Scientist: A proline in a target loop stands out at this site, offering both a surface to pack against and backbone for hydrogen bonding. The target is an antitoxin Xre/MbcA/ParS-like toxin-binding domain-containing protein from Gammaproteobacteria, and the binder is a 122-residue nanobody.

The target sequence is MAIGSWTPEKEKVTLSIDTQWLQQCIALSRSDKLELLPAPFSEEEQQKYAVFMRVAPEQWQAAVANFSNDELVDLIRFFTRAEKLISGWDAGKESPAIWINKALRKRGEKLSRDMLLWIRANTDNRFIPNGGL

The starting nanobody is EVQLLESGGGEVQPGGSLRLSCAASGSTADFGINSWYRQAPGKQREWVSTIFENGNTAYAESVKGRFTISRDNAKNTLYLQMSSLRAEDTAVYYCARFEMFPPGGTRAYEYWGQGTLVTVKP

How do they meet?

Colleague: Every structure and effect on binding here is a computed estimate, presumably reasonable but never measured. Numbering runs sequentially along each chain, without an antibody scheme, and your proline is Pro40. In the binder's CDR2, Asn54 and Asn56 hydrogen-bond to its backbone, while Phe52 rests on target Leu28, Leu36, Ala39 and Pro40. The binder's Phe31 in CDR1 and Phe98 and Met100 in CDR3 gather around Ala27 on a target helix. From the framework, Tyr37 hydrogen-bonds to target Lys33 and Trp47 covers target Leu36. This design is our first baseline.

Scientist: What does N56F do to binding?

Colleague: The predicted effect is strongly negative. Binder Asn56 hydrogen-bonds to the backbone of target Ala39 and Pro40, which a phenyl ring cannot do. The candidate has no reliable bound arrangement, plausibly because it loses those bonds and adds bulk beside the loop.

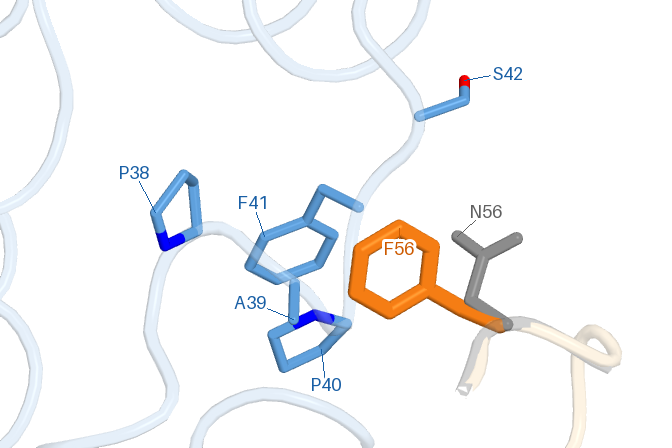
N56F is overlaid on the baseline pose, with the old side chain gray, the new one orange, and target residues including Ala39 and Pro40 blue. Only one of the repeated predictions is pictured each time, with dashes for its possible hydrogen bonds; a bond that most other predictions lack is treated as absent in the text.

Scientist: Is the nanobody a worse binder after F98Y?

Colleague: Yes, it is predicted to bind far worse. Binder Phe98 lies against target Ala27, Arg30 and Ser31, and with tyrosine the nanobody cannot be placed with confidence. The only addition is a hydroxyl, so I infer that this spot lacks room or a polar partner for it.

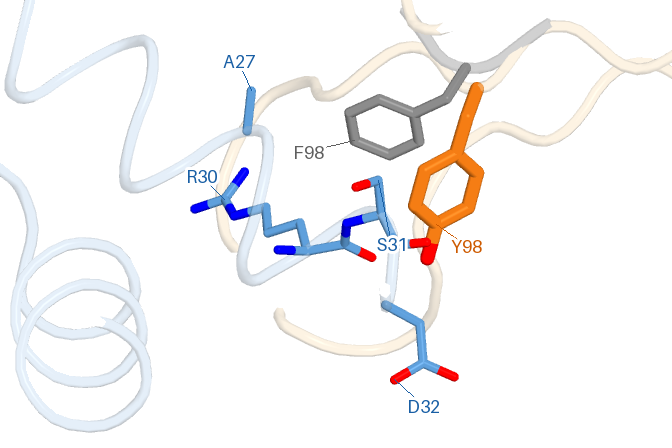
F98Y is overlaid on the baseline pose beside target Ala27, Arg30, Ser31 and Asp32.

Scientist: True or false: E53F costs some binding.

Colleague: False; it gains a great deal of predicted binding. Glu53 in CDR2 has no stable partner, whereas phenylalanine reaches target Gln24, Leu28 and Phe41. A ring probably suits this largely nonpolar patch better than a charge. Elsewhere, binder Ile33 picks up target Ala27 and Leu28, while binder Phe31 leaves target Gln24 and Ala27. This candidate becomes the baseline.

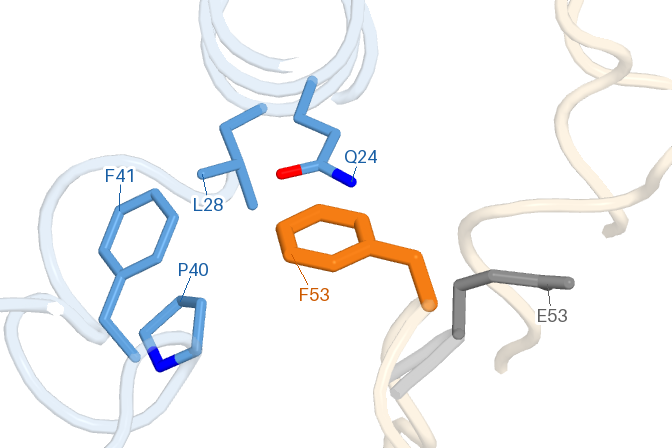
E53F is shown with target Gln24, Leu28, Pro40 and Phe41.

Scientist: What's the effect of F52V+P103G?

Colleague: Strongly negative, as modelled, and the pose becomes uncertain. Valine is probably too short to replace binder Phe52 across target Leu28, Leu36, Ala39 and Pro40. Glycine may loosen CDR3, where Pro103 meets target Thr19, Gln23, Asn66 and Phe67. Either edit could be responsible.

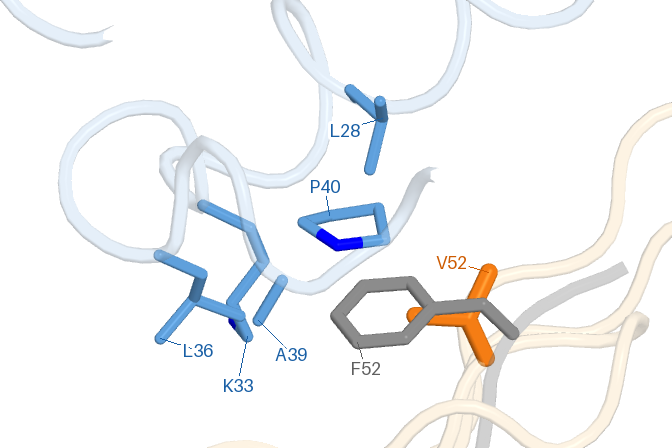
F52V is shown among target Leu28, Leu36, Ala39 and Pro40.

Scientist: Does M100E+P102F bind worse than the baseline?

Colleague: Yes, predicted binding is worse. Binder Met100 lies along target Gln23, Gln24 and Ala27; glutamate keeps Ala27 and forms a salt bridge with target Arg30. Binder Pro102 only grazes target Gln23 and Glu71, while phenylalanine settles on target Gln23 and Ile26. However, binder Ile33 loses its helix contacts, and binder Phe53 loses target Phe41. Those losses, or the cost of stripping water from glutamate, may outweigh the gains.

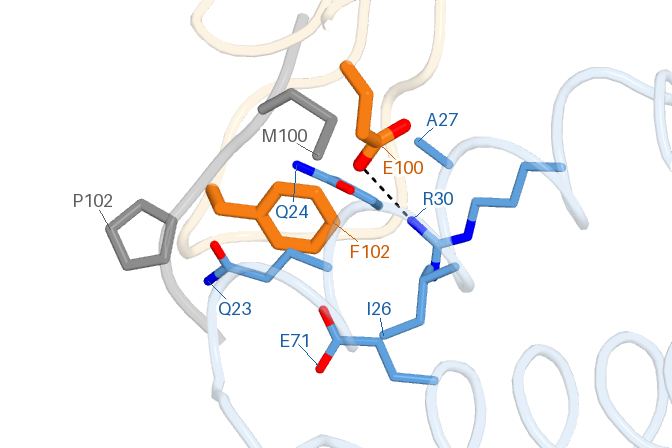
M100E+P102F is shown with target Gln23, Ile26, Ala27 and Arg30.

Scientist: True or false: F53M+F98L gives up some binding.

Colleague: True, the predicted loss is large, and no dependable complex emerges. Two binder rings go at once, one from target Gln24, Leu28 and Phe41, the other from target Ala27, Arg30 and Ser31. Both replacements are hydrophobic, which suggests that shape matters at one or both positions.

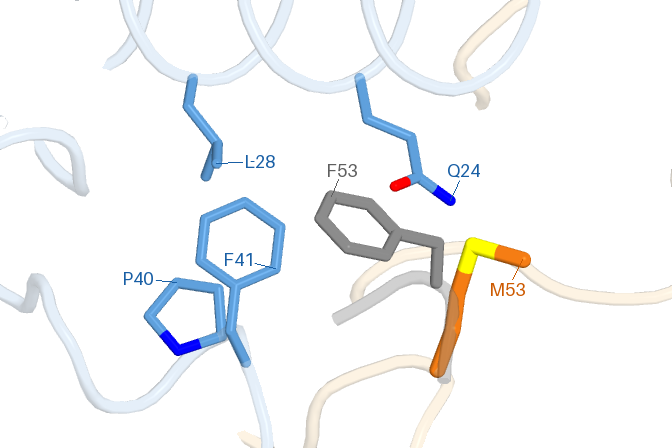
F53M is shown near target Gln24, Leu28, Pro40 and Phe41.

Scientist: How does P102L affect binding?

Colleague: Negatively, in the prediction. Leucine makes fuller contact with target Gln23 than proline does, and the backbone of binder Gly105 gains a hydrogen bond to target Arg30. Yet binder Ile33 again leaves the helix, and binder Phe53 leaves target Phe41. Replacing the rigid proline may rearrange the interface without enough compensation here.

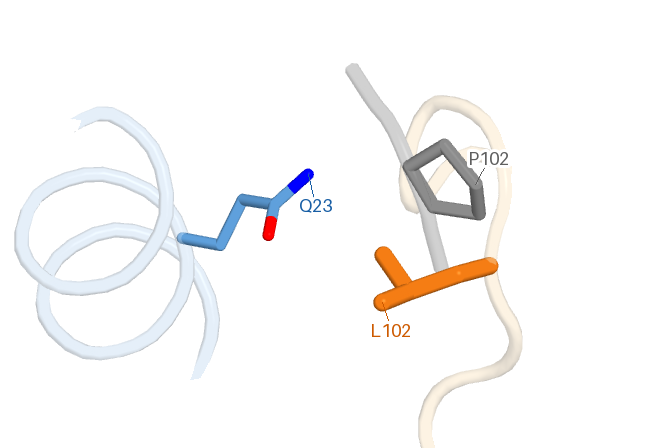
P102L is shown beside target Gln23.

Scientist: Is the binder worse after F52L+P103L?

Colleague: Yes, it is expected to bind far worse, and its placement is unresolved. Leucine preserves the hydrophobic character of binder Phe52 but lacks its flat face for target Leu28 and Leu36. The other edit removes binder Pro103's compact ring from beside target Phe67. Since these positions again change together, I cannot divide the blame.

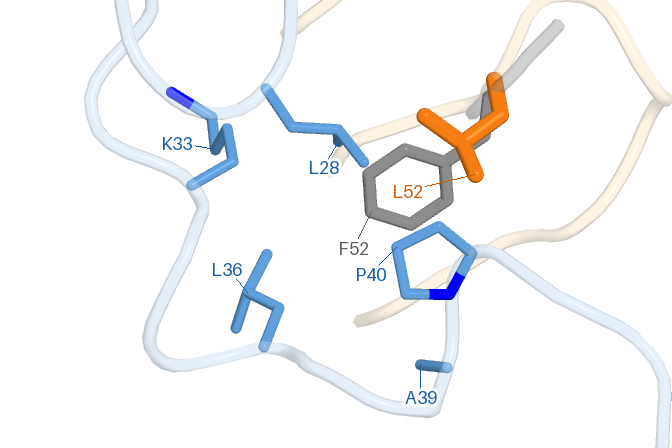
F52L is overlaid on the baseline pose among target Leu28, Leu36, Ala39 and Pro40.

Scientist: True or false: S35A costs binding.

Colleague: True, much of the computed binding is lost, along with any trustworthy pose. Binder Ser35 only brushes target Lys33, so the contacts don't explain this. Its hydroxyl might support the nanobody's own structure, but that is conjecture.

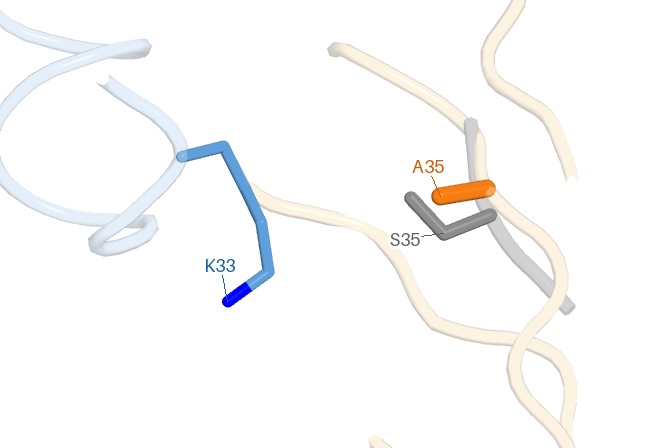
S35A is shown beside target Lys33.

Scientist: What's the effect of F101S?

Colleague: Negative, by prediction. Binder Phe101 hydrogen-bonds to target Gln23 through its backbone, while serine hardly reaches that residue. Serine has the same backbone atoms, so the ring may act indirectly by holding CDR3 in position.

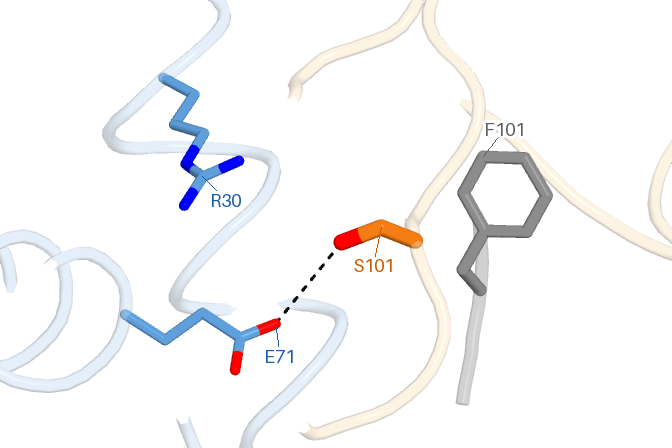
F101S is shown with target Arg30 and Glu71.

Scientist: Does F53W+P102F bind worse than the baseline?

Colleague: No, it is predicted to bind better. Binder Trp53 keeps target Gln24 and Leu28, though not Phe41, and binder Phe102 replaces proline's glancing contacts with packing against target Gln23 and Ile26. Binder Phe31 gains target Gln23 and Gln24, and binder Thr50 gains target Leu36. In exchange, binder Ile33 leaves the helix and binder Asn54 loses a hydrogen bond to target Glu45. Broader aromatic coverage of the helix may explain the gain, but neither edit is isolated. Both enter the baseline.

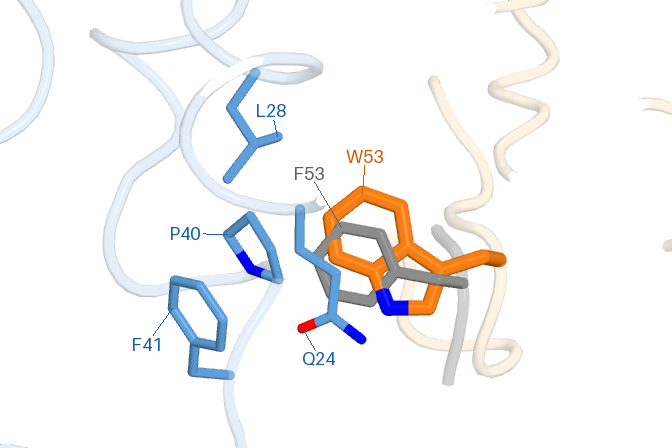
F53W is shown with target Gln24, Leu28, Pro40 and Phe41.

Scientist: True or false: F52Y+M100Y sacrifices some binding.

Colleague: True, the modelled loss is large, with no convincing bound position. A hydroxyl added to binder Phe52 would face nonpolar surroundings, including target Leu28 and Leu36. A stiff ring replacing binder Met100 might fit poorly along target Ile26, Ala27 and Arg30. Either could account for it.

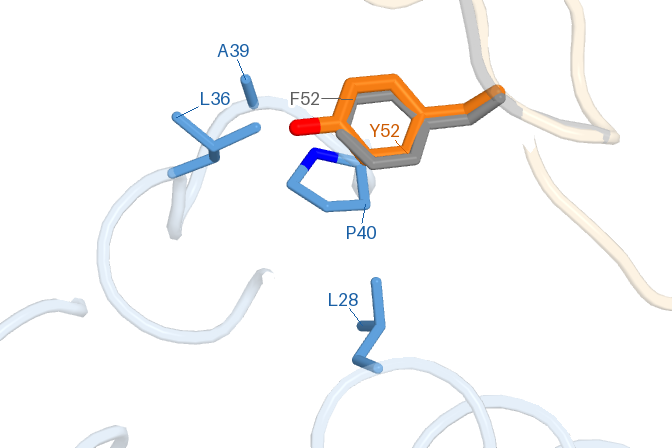
F52Y is overlaid on the baseline pose among target Leu28, Leu36, Ala39 and Pro40.

Scientist: What does W53L+F102Q do to binding?

Colleague: The computed effect is strongly negative. Leucine fails to maintain tryptophan's contacts with target Gln24 and Leu28. Glutamine merely skims target Gln23 and Glu71, giving up Ile26. Binder Asn56 also loses its bond to the backbone of target Ala39. Removing both rings probably leaves too little surface against the helix.

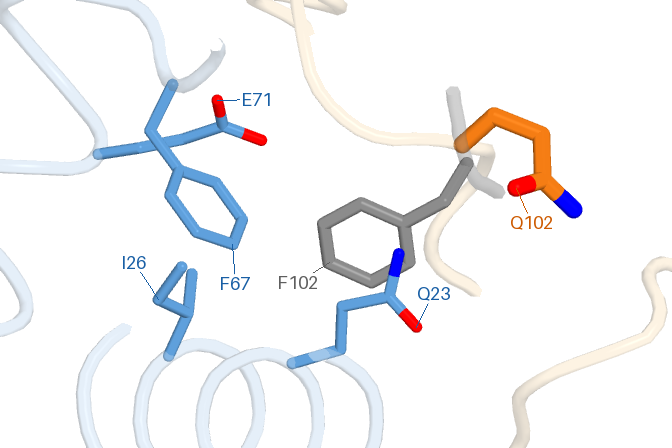
F102Q is shown with target Gln23, Ile26, Phe67 and Glu71.

Scientist: Is the binder worse after A58W+T106H?

Colleague: Yes, far worse in the prediction. Binder Trp58 keeps alanine's contact with target Leu36 and adds Ala39. Binder Thr106 makes only faint contacts, whereas histidine meets target Gln23 and Phe67 and hydrogen-bonds to target Glu71 and the Asn66 backbone. But the whole pose shifts, and binder Phe31 and Thr50 lose their previous partners. The local gains may come at the expense of overall fit.

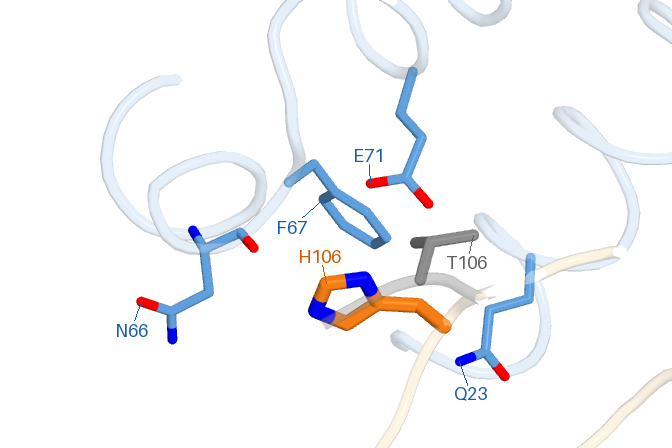
T106H is shown near target Gln23, Asn66, Phe67 and Glu71, with the old binder overlaid on the new pose.

Scientist: True or false: S35F+N54S costs binding.

Colleague: True, predicted binding falls sharply. Binder Phe35 presses against target Lys33, which serine only brushes, but binder Ser54 lacks asparagine's hydrogen bond to the backbone of target Pro40. Serine may be too short for that bond, or the new ring may crowd its neighbours.

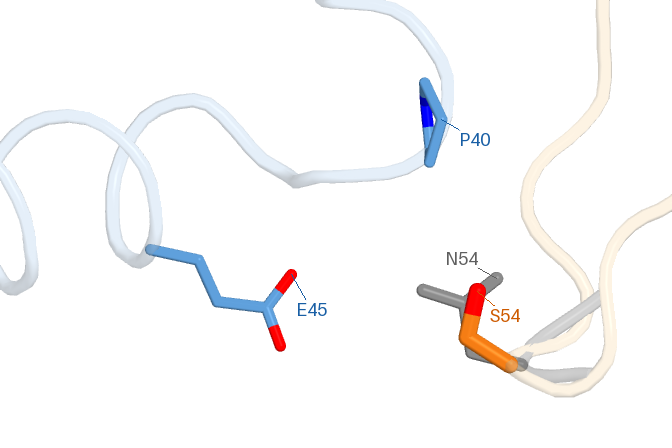
N54S is shown beside target Pro40 and Glu45.

Scientist: What's the effect of W53S+N56D?

Colleague: Strongly negative, as computed, with no well-defined complex. Serine removes the ring covering target Gln24 and Leu28. Aspartate resembles binder Asn56 in shape but cannot donate hydrogen bonds, so it probably suits the backbone carbonyls of target Ala39 and Pro40 poorly. The two effects cannot be separated.

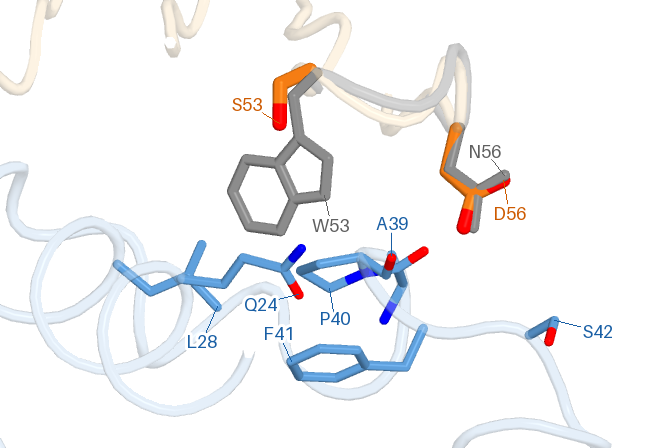
W53S+N56D is overlaid on the baseline pose with target Gln24, Leu28, Ala39 and Pro40.

Scientist: Does W53Q bind worse than the baseline?

Colleague: Yes, it is predicted to bind worse. Tryptophan lies on target Gln24 and Leu28, while glutamine finds no lasting contact, much like the original glutamate. This single edit supports the inference that the patch prefers a broad ring to a flexible polar chain.

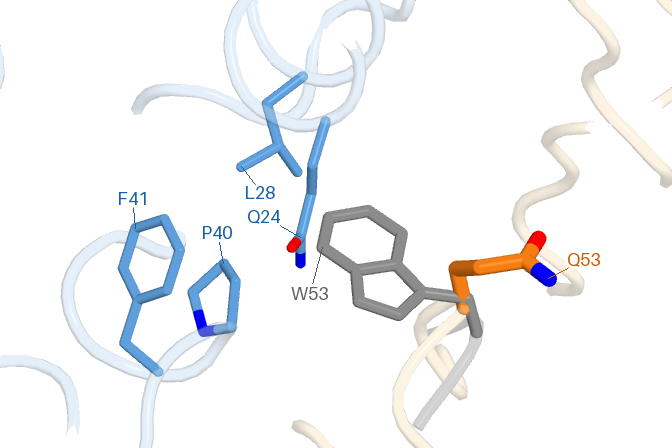
W53Q is shown with target Gln24, Leu28, Pro40 and Phe41.

Scientist: Which candidate comes out best overall?

Colleague: The one carrying E53W+P102F relative to the start. Its predicted binding is far better than the starting design's, and its interface is modelled with confidence.

Its sequence is EVQLLESGGGEVQPGGSLRLSCAASGSTADFGINSWYRQAPGKQREWVSTIFWNGNTAYAESVKGRFTISRDNAKNTLYLQMSSLRAEDTAVYYCARFEMFFPGGTRAYEYWGQGTLVTVKP

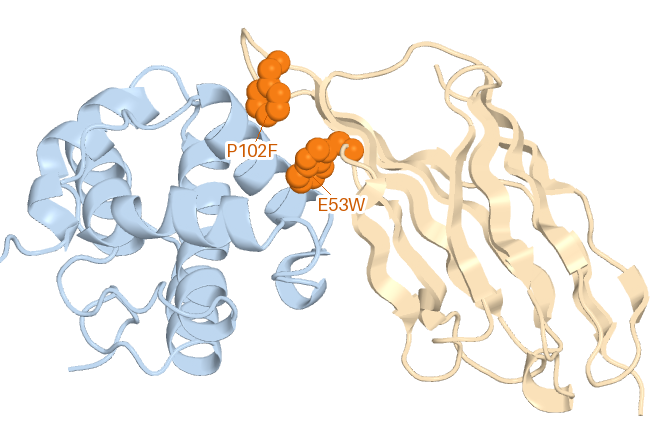
The whole final complex shows the target in pale blue and the binder in pale orange, with the E53W+P102F side chains as orange spheres.

Scientist: So what does this target want from a binder?

Colleague: The predictions favor aromatic packing on its helical surface and hydrogen bonds to its proline loop. The clearest preference is for a ring at binder position 53, tryptophan or phenylalanine, over target Gln24 and Leu28. Single edits also support phenylalanine over tyrosine at binder position 98, against target Ala27, Arg30 and Ser31, and asparagine at binder position 56, against the backbone of target Ala39 and Pro40.

With less certainty, because the edits are paired, they favor binder Phe52 against target Leu28 and Leu36, binder Asn54 at target Pro40, and flexible, nonpolar Met100 in CDR3 along the helix. Binder Phe102, on target Gln23 and Ile26, is favored in combination with Trp53. The binder's Phe31, Tyr37, Trp47 and Thr50 also line the interface, though no edit tests them.

The predictions argue against polar replacements for these rings and against extra bulk at binder positions 58 and 106 together. They also favor keeping binder Ser35 and Phe101, whose side chains appear to matter despite little direct contact, and judging any new salt bridge or hydrogen bond by what happens to the packing around it.